Client: The target is a bacterial cold-shock protein: MIGTVKWYNQTKGYGFIAPDGGGADVFVHNSALKAAGLVTLSEGERVSFEIVTSKTGKLEASNLSLPS
The starting nanobody, numbered sequentially rather than by an antibody scheme, is: QVQLVESGGGSVQAGGSLRLSCVASGDISSVFEYGWFRQAPGKEREGVAALIPAYDFTYYADSVKGRFTVSLDNAKNTVYLQMNSLKPEDTALYYCAATATPPPEEPKPEYYGYWGQGTQVTVSA

In silico complex, binder last:
Amino acid sequence: MIGTVKWYNQTKGYGFIAPDGGGADVFVHNSALKAAGLVTLSEGERVSFEIVTSKTGKLEASNLSLPS
Amino acid sequence: QVQLVESGGGSVQAGGSLRLSCVASGDISSVFEYGWFRQAPGKEREGVAALIPAYDFTYYADSVKGRFTVSLDNAKNTVYLQMNSLKPEDTALYYCAATATPPPEEPKPEYYGYWGQGTQVTVSA
């Protein structure tokens, strides 16, 4: 799915993505960026991602890539 | 509203360990992030460690990485700060804090709405 980076803080190591289709913002943390070869994300940046469920049942972003 | 009560402070020699506790009560389901802050004499209050319960995510100030560990016991609504390999420069009044919506910037005291009374940690050489 596609979304827009709401914010990401490199020092904290996490941020949120707003999905294009609406709904709750999706948590993204530094390990997902590292797996995609990224160091940080900028506010307003467009990203492709998949949603996975955390141990607490919350939604997290995975499999990040930059759409064209 | 959220109430936070710290305990576990004390005096130790350099190289020692302490475990701080922060019991949370009230509207704790609204808490997004718990933070530990500290303030040494003559210095600004600074962020030390943080925990985001919903994602089991933690982050630390560079000065304490590898030495401090933050955790949460959901059954007891208690946030812990395990402090190992303590140094004299860790001497400070330590505060537990909570916020419903953390800002996108580094943790700063003005972004947290709920605070405990503080517990003193003193590390002697």
What is the site like?

Consultant: The target's strands present aromatic W7, Y14, F16 and F27, along with N9, H29, K58 and E60, and its loops add T11, K12 and T56. All structures and binding effects here are computed, not measured. The starting nanobody has no reliable pose, so its contacts are unknown.

Client: Does P107M, in the binder's CDR3, give tighter binding than the starting design?

Consultant: No; predicted binding is weaker. The pose remains uncertain, so contacts cannot explain why.

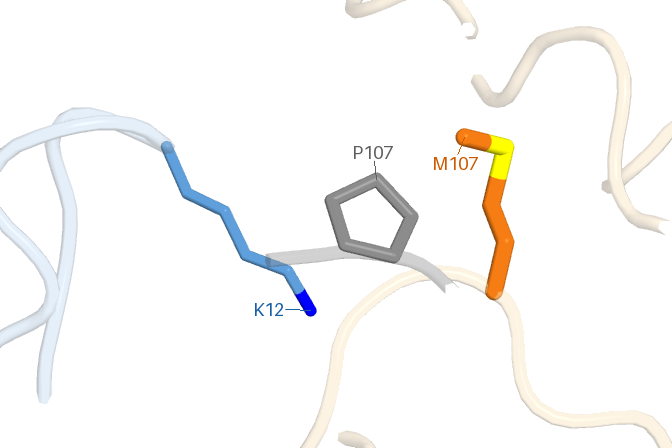
P107M near target K12, with the old side chain gray, the new one orange and target residues blue. Only one of the repeated predictions is pictured each time, with dashes for its possible hydrogen bonds; the description keeps to bonds found in a majority of the models.

Client: Is I52F, in CDR2, expected to keep, gain or lose binding?

Consultant: Likely to lose it. No dependable pose emerges, though the ring may be too bulky here.

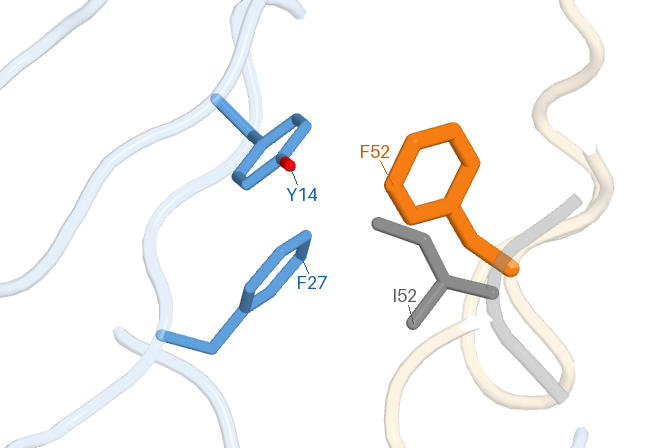
I52F beside target Y14 and F27.

Client: Compare F32Y, in CDR1, with the start: which binds more tightly?

Consultant: The start, by prediction. With neither reliably placed, the added hydroxyl's cost is unexplained.

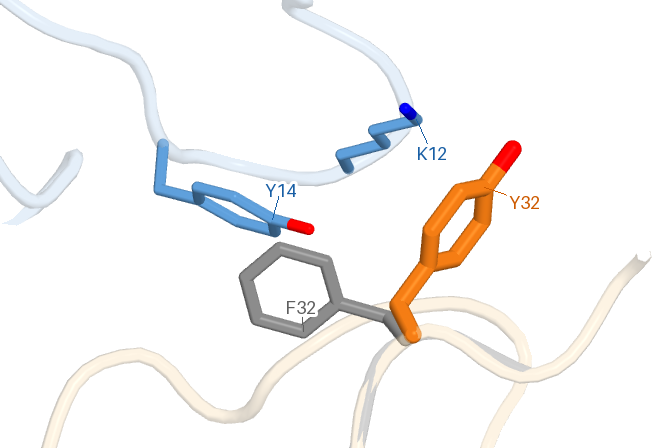
F32Y near target K12 and Y14, with the old binder laid onto the new pose.

Client: Does Y55H, in CDR2, improve or worsen binding?

Consultant: It worsens predicted binding. Histidine offers a smaller, more polar ring, but there is no trustworthy pose to interpret.

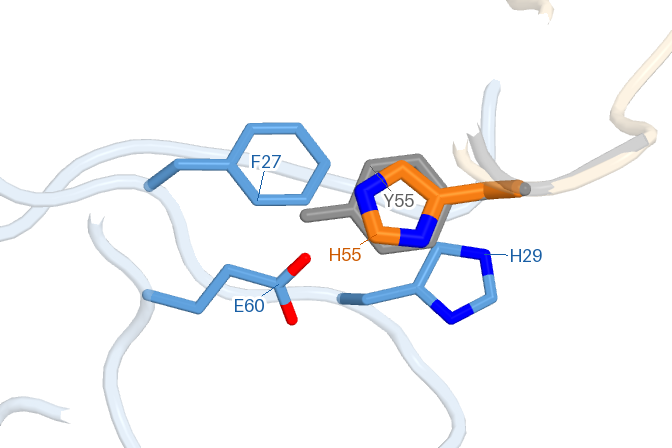
Y55H near target F27, H29 and E60, with the old binder laid onto the new pose.

Client: Does Y55R, at the same position, bind more tightly than the start?

Consultant: No; modelled binding is weaker, and the pose is still unsettled. A flexible, charged chain may be a poor substitute for a ring.

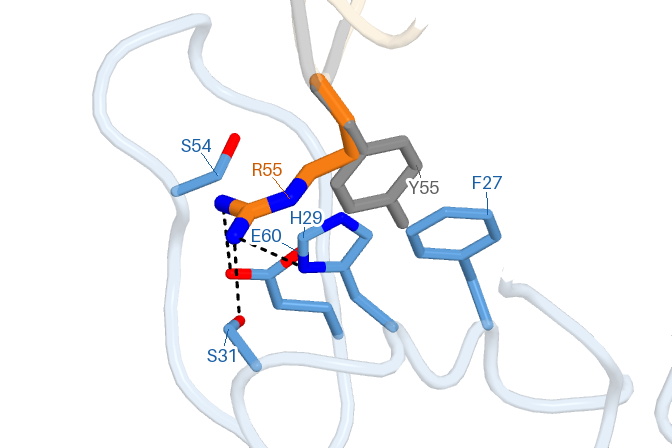
Y55R near target F27, H29 and E60, with the old binder laid onto the new pose.

Client: Should A54G, also in CDR2, keep, gain or lose binding?

Consultant: It is expected to lose binding, so the start remains the incumbent, the best design so far. Glycine might loosen the loop, but no firm pose supports that.

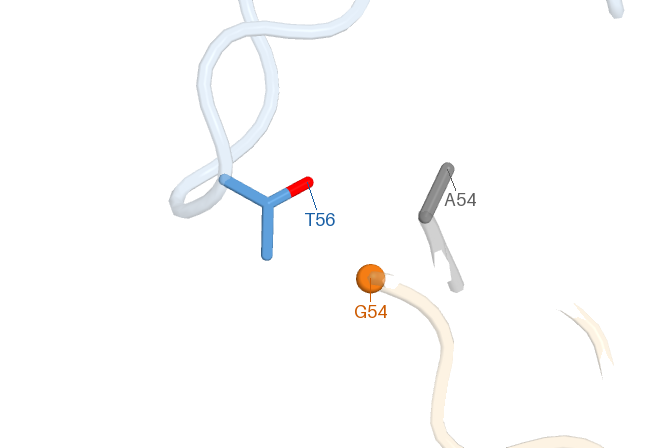
A54G near target T56, with the old binder laid onto the new pose.

Client: Which binds more tightly, the incumbent or the CDR3 variant E106N?

Consultant: E106N is predicted to, and becomes the incumbent. A credible pose appears, with N106 hydrogen-bonding to target N9 and T11 and resting against T11. The shorter side chain probably suits these small polar partners.

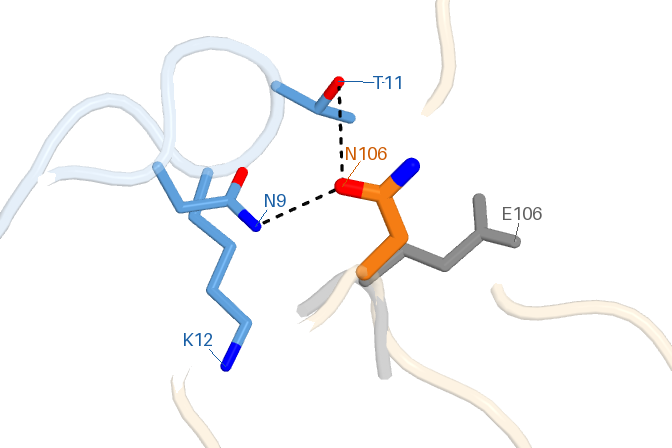
E106N beside target N9, T11 and K12.

Client: Binder I52 now lies against target Y14 and F27. Does I52L improve or worsen binding?

Consultant: It improves computed binding and is carried forward. Leucine touches the same rings, so its different branching may simply fit them better.

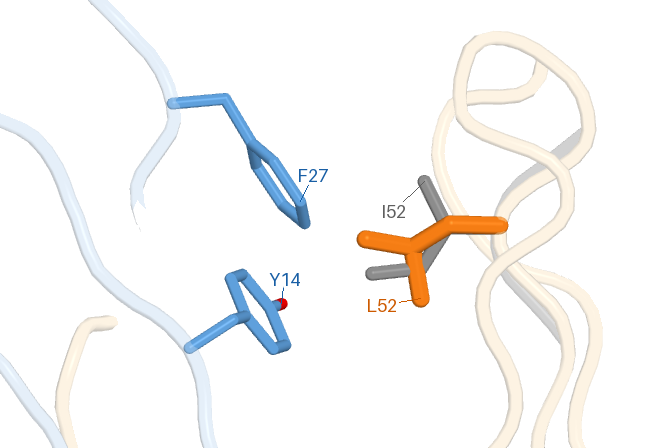
I52L beside target Y14 and F27.

Client: Binder Y55 contacts target F27, K58 and E60. Does Y55W bind more tightly than the incumbent?

Consultant: Yes, predicted binding is tighter, and the edit stays. W55 meets target F16, F27 and K58 and hydrogen-bonds to the backbone of L59. The larger indole plausibly covers more of the aromatic face while offering its NH as a donor.

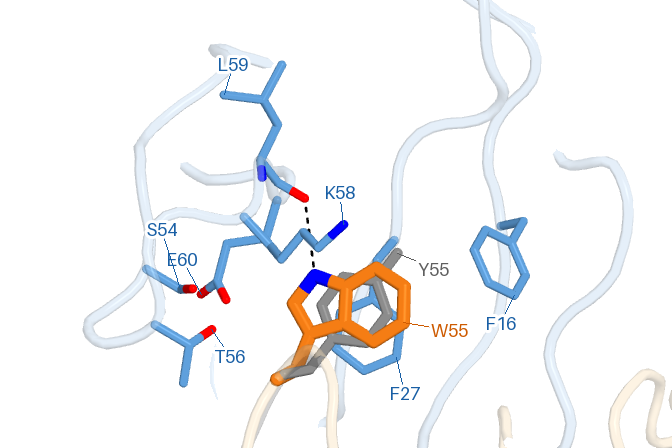
Y55W among target F16, F27, K58, L59 and E60.

Client: With W55 making those contacts, is W55L expected to keep, gain or lose binding?

Consultant: Likely to lose a great deal. The variant can no longer be placed reliably. Hydrophobicity alone seems insufficient without the broad ring and its hydrogen bond.

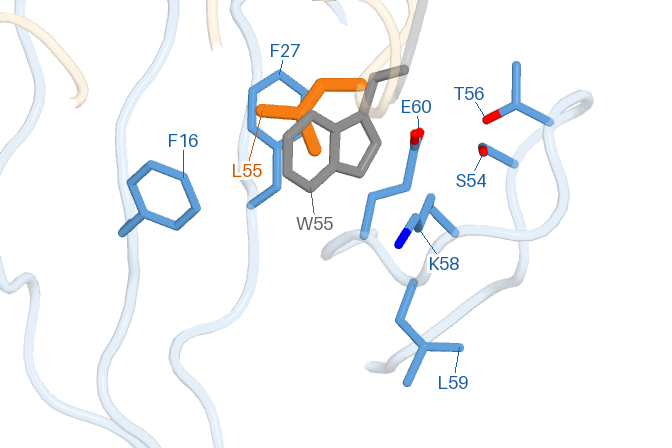
W55L near target F16, F27, K58 and L59, with the variant laid onto the earlier pose.

Client: Binder E33, in CDR1, hydrogen-bonds to target Y14. Which binds more tightly, E33D or the incumbent?

Consultant: The incumbent, by a wide predicted margin. The variant's pose becomes uncertain. Aspartate keeps the charge but is a methylene shorter, so it may not reach the tyrosine.

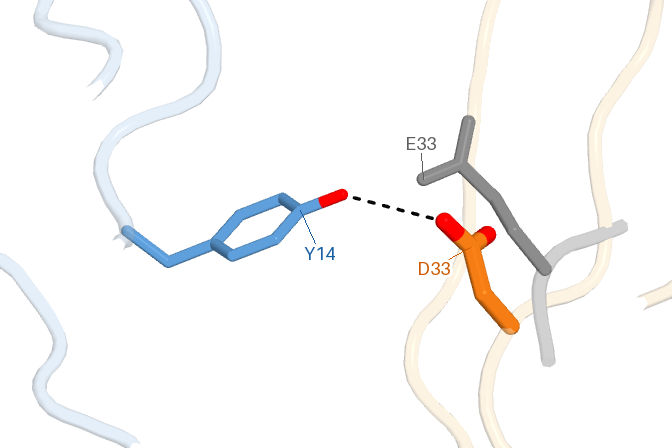
E33D beside target Y14.

Client: In the incumbent, N106 hydrogen-bonds to target N9 and touches T11. Does N106D improve or worsen binding?

Consultant: Neither; it looks neutral in the predictions, so N106 stays. D106 hydrogen-bonds to both N9 and T11 and still rests against T11. Negative charge seems tolerated, suggesting that the original glutamate's drawback is length.

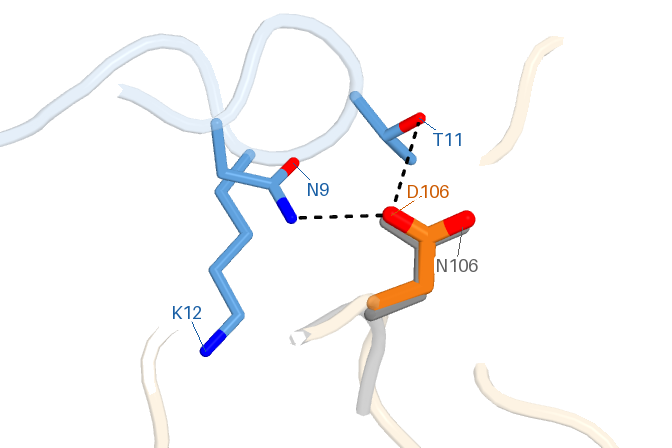
N106D beside target N9, T11 and K12.

Client: Does N106Q, altering that same contact with target N9 and T11, give tighter binding?

Consultant: No; computed binding is far weaker. Q106 only grazes N9. Binder P103 loses its backbone hydrogen bond to target K12, and P104 loses its hold on target W7 and N9, although binder Y59 gains a hydrogen bond to K12. The extra length probably displaces CDR3.

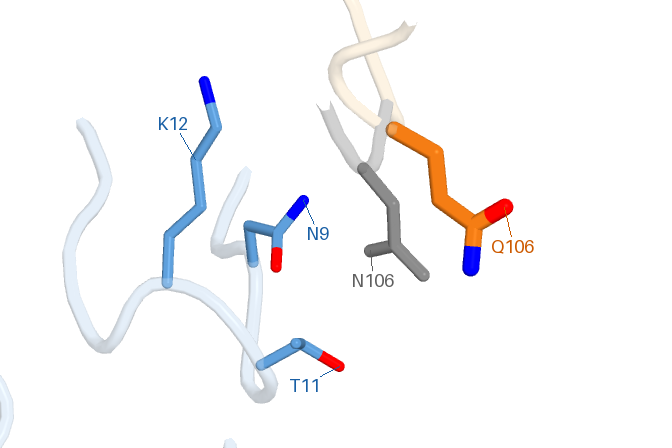
N106Q beside target N9, T11 and K12.

Client: Binder P103, in CDR3, bonds to target K12 through its backbone. Should P103Y keep, gain or lose binding?

Consultant: A large gain is predicted, making this variant the incumbent. Y103 retains the backbone bond and adds packing against K12. Its ring plausibly lies along the lysine's hydrocarbon stretch.

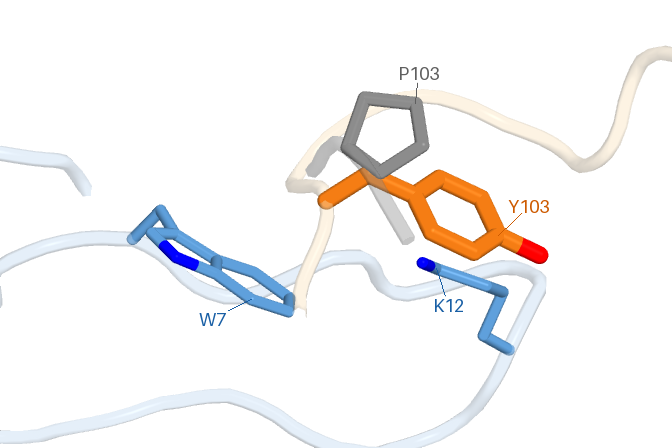
P103Y beside target W7 and K12.

Client: Binder Y59, in CDR2, sits against target K12 and Y14. Which binds more tightly, Y59P or the incumbent?

Consultant: The incumbent is predicted to, by far. P59 scarcely reaches K12, and a new backbone hydrogen bond from binder E105 to target N9 does not compensate. Losing the ring probably hurts, and proline may also distort the backbone.

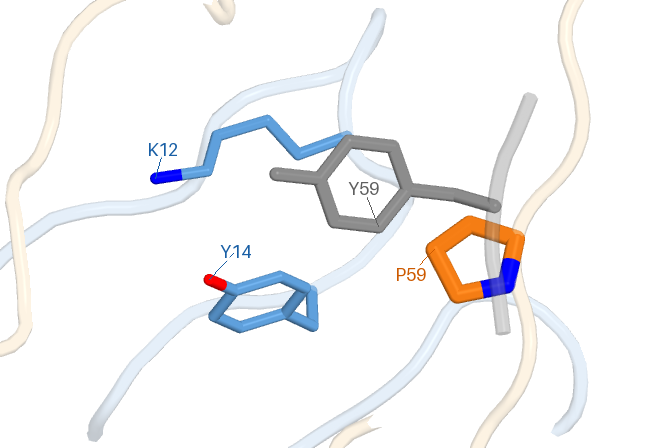
Y59P beside target K12 and Y14.

Client: Binder L52 contacts target Y14 and F27. Does L52T improve or worsen binding?

Consultant: It sharply worsens modelled binding, leaving no dependable pose. Threonine is small, polar and branched near the backbone, probably a poor match for those rings. Taken with isoleucine and phenylalanine, this suggests that size and shape matter alongside hydrophobicity.

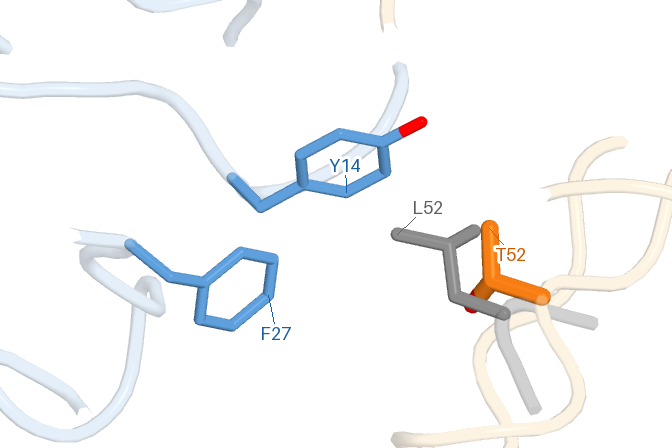
L52T beside target Y14 and F27.

Client: Binder P109, in CDR3, has no lasting contact with the target. Is P109A expected to keep, gain or lose binding?

Consultant: Likely to keep it, and the incumbent stands. A109 makes no steady contact either, which may explain the tolerance. Binder E105 picks up a backbone hydrogen bond to target N9 without evident benefit.

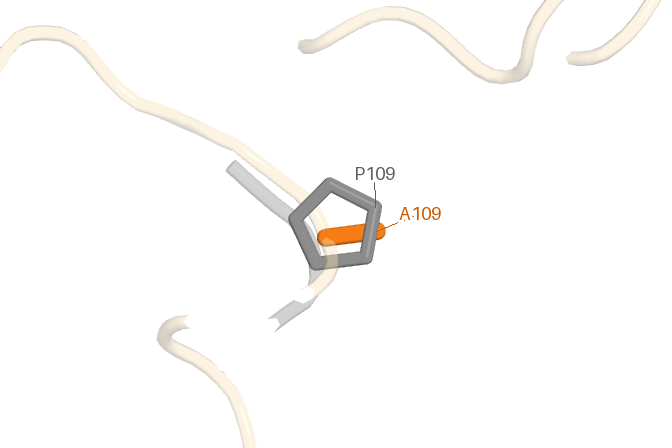
P109A, with no target residue close enough to be drawn.

Client: Binder P104, in CDR3, rests on target W7, and its backbone hydrogen-bonds to N9. Which binds more tightly, P104Q or the incumbent?

Consultant: Neither; they are predicted to be about equal, so P104 stays. Glutamine preserves both interactions, suggesting that neither requires the proline ring.

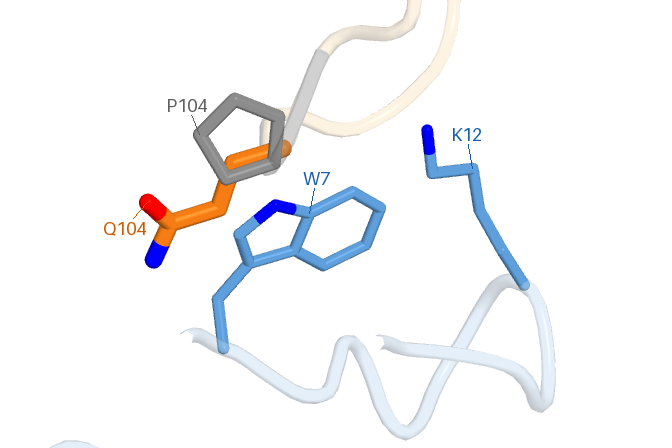
P104Q beside target W7 and K12.

Client: Binder Y103 holds target K12 through packing and a backbone hydrogen bond. Does Y103L improve or worsen binding?

Consultant: It worsens predicted binding. L103 keeps the backbone bond but, like the original proline, lacks the packing. That points to tyrosine's side chain as a source of its advantage.

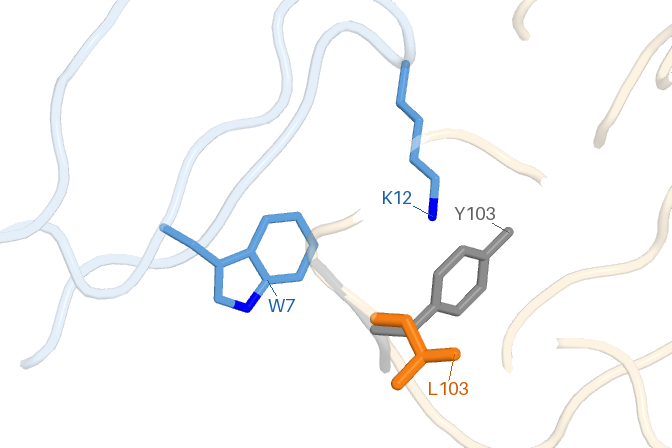
Y103L beside target W7 and K12.

Client: Which design is best overall?

Consultant: The one carrying I52L, Y55W, P103Y and E106N: QVQLVESGGGSVQAGGSLRLSCVASGDISSVFEYGWFRQAPGKEREGVAALLPAWDFTYYADSVKGRFTVSLDNAKNTVYLQMNSLKPEDTALYYCAATATPYPENPKPEYYGYWGQGTQVTVSA
It is predicted to bind far better than the start, with a confidently modelled interface.

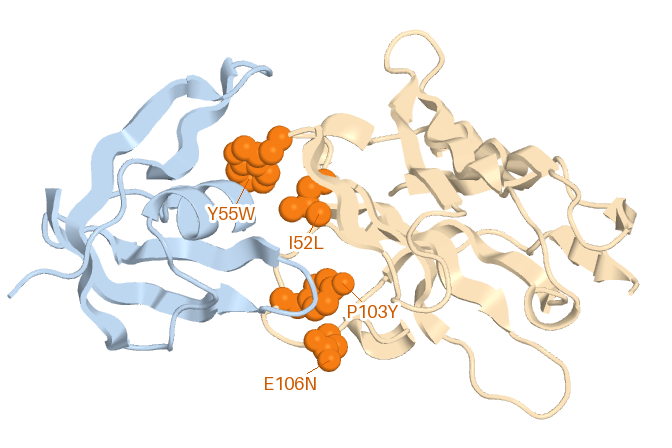
The final complex, with the target pale blue, the binder pale orange and side chains that differ from the start as orange spheres.

Client: What does this target want from a binder?

Consultant: The predictions favor covering its aromatic face with well-fitted side chains: leucine at binder position 52 against target Y14 and F27, and tryptophan at 55 against F16, F27 and K58, bonding to the L59 backbone. Target Y14 also takes a hydrogen bond from glutamate at 33 and packing from tyrosine at 59. Binder F32 and F57 add further ring contacts, though no variant tests F57.

In CDR3, they favor tyrosine at 103 against target K12, backbone hydrogen bonds from 103 to 105 toward target N9 and K12, and a short polar residue, asparagine or aspartate, at 106. Glutamine at 104 and alanine at 109 are tolerated.

They argue against lengthening 106, shortening 33, putting threonine or phenylalanine at 52, or giving up the rings at 55, 59 and 103. Similar chemistry is no guarantee: at 33 and 106, a single methylene makes a large difference to predicted binding.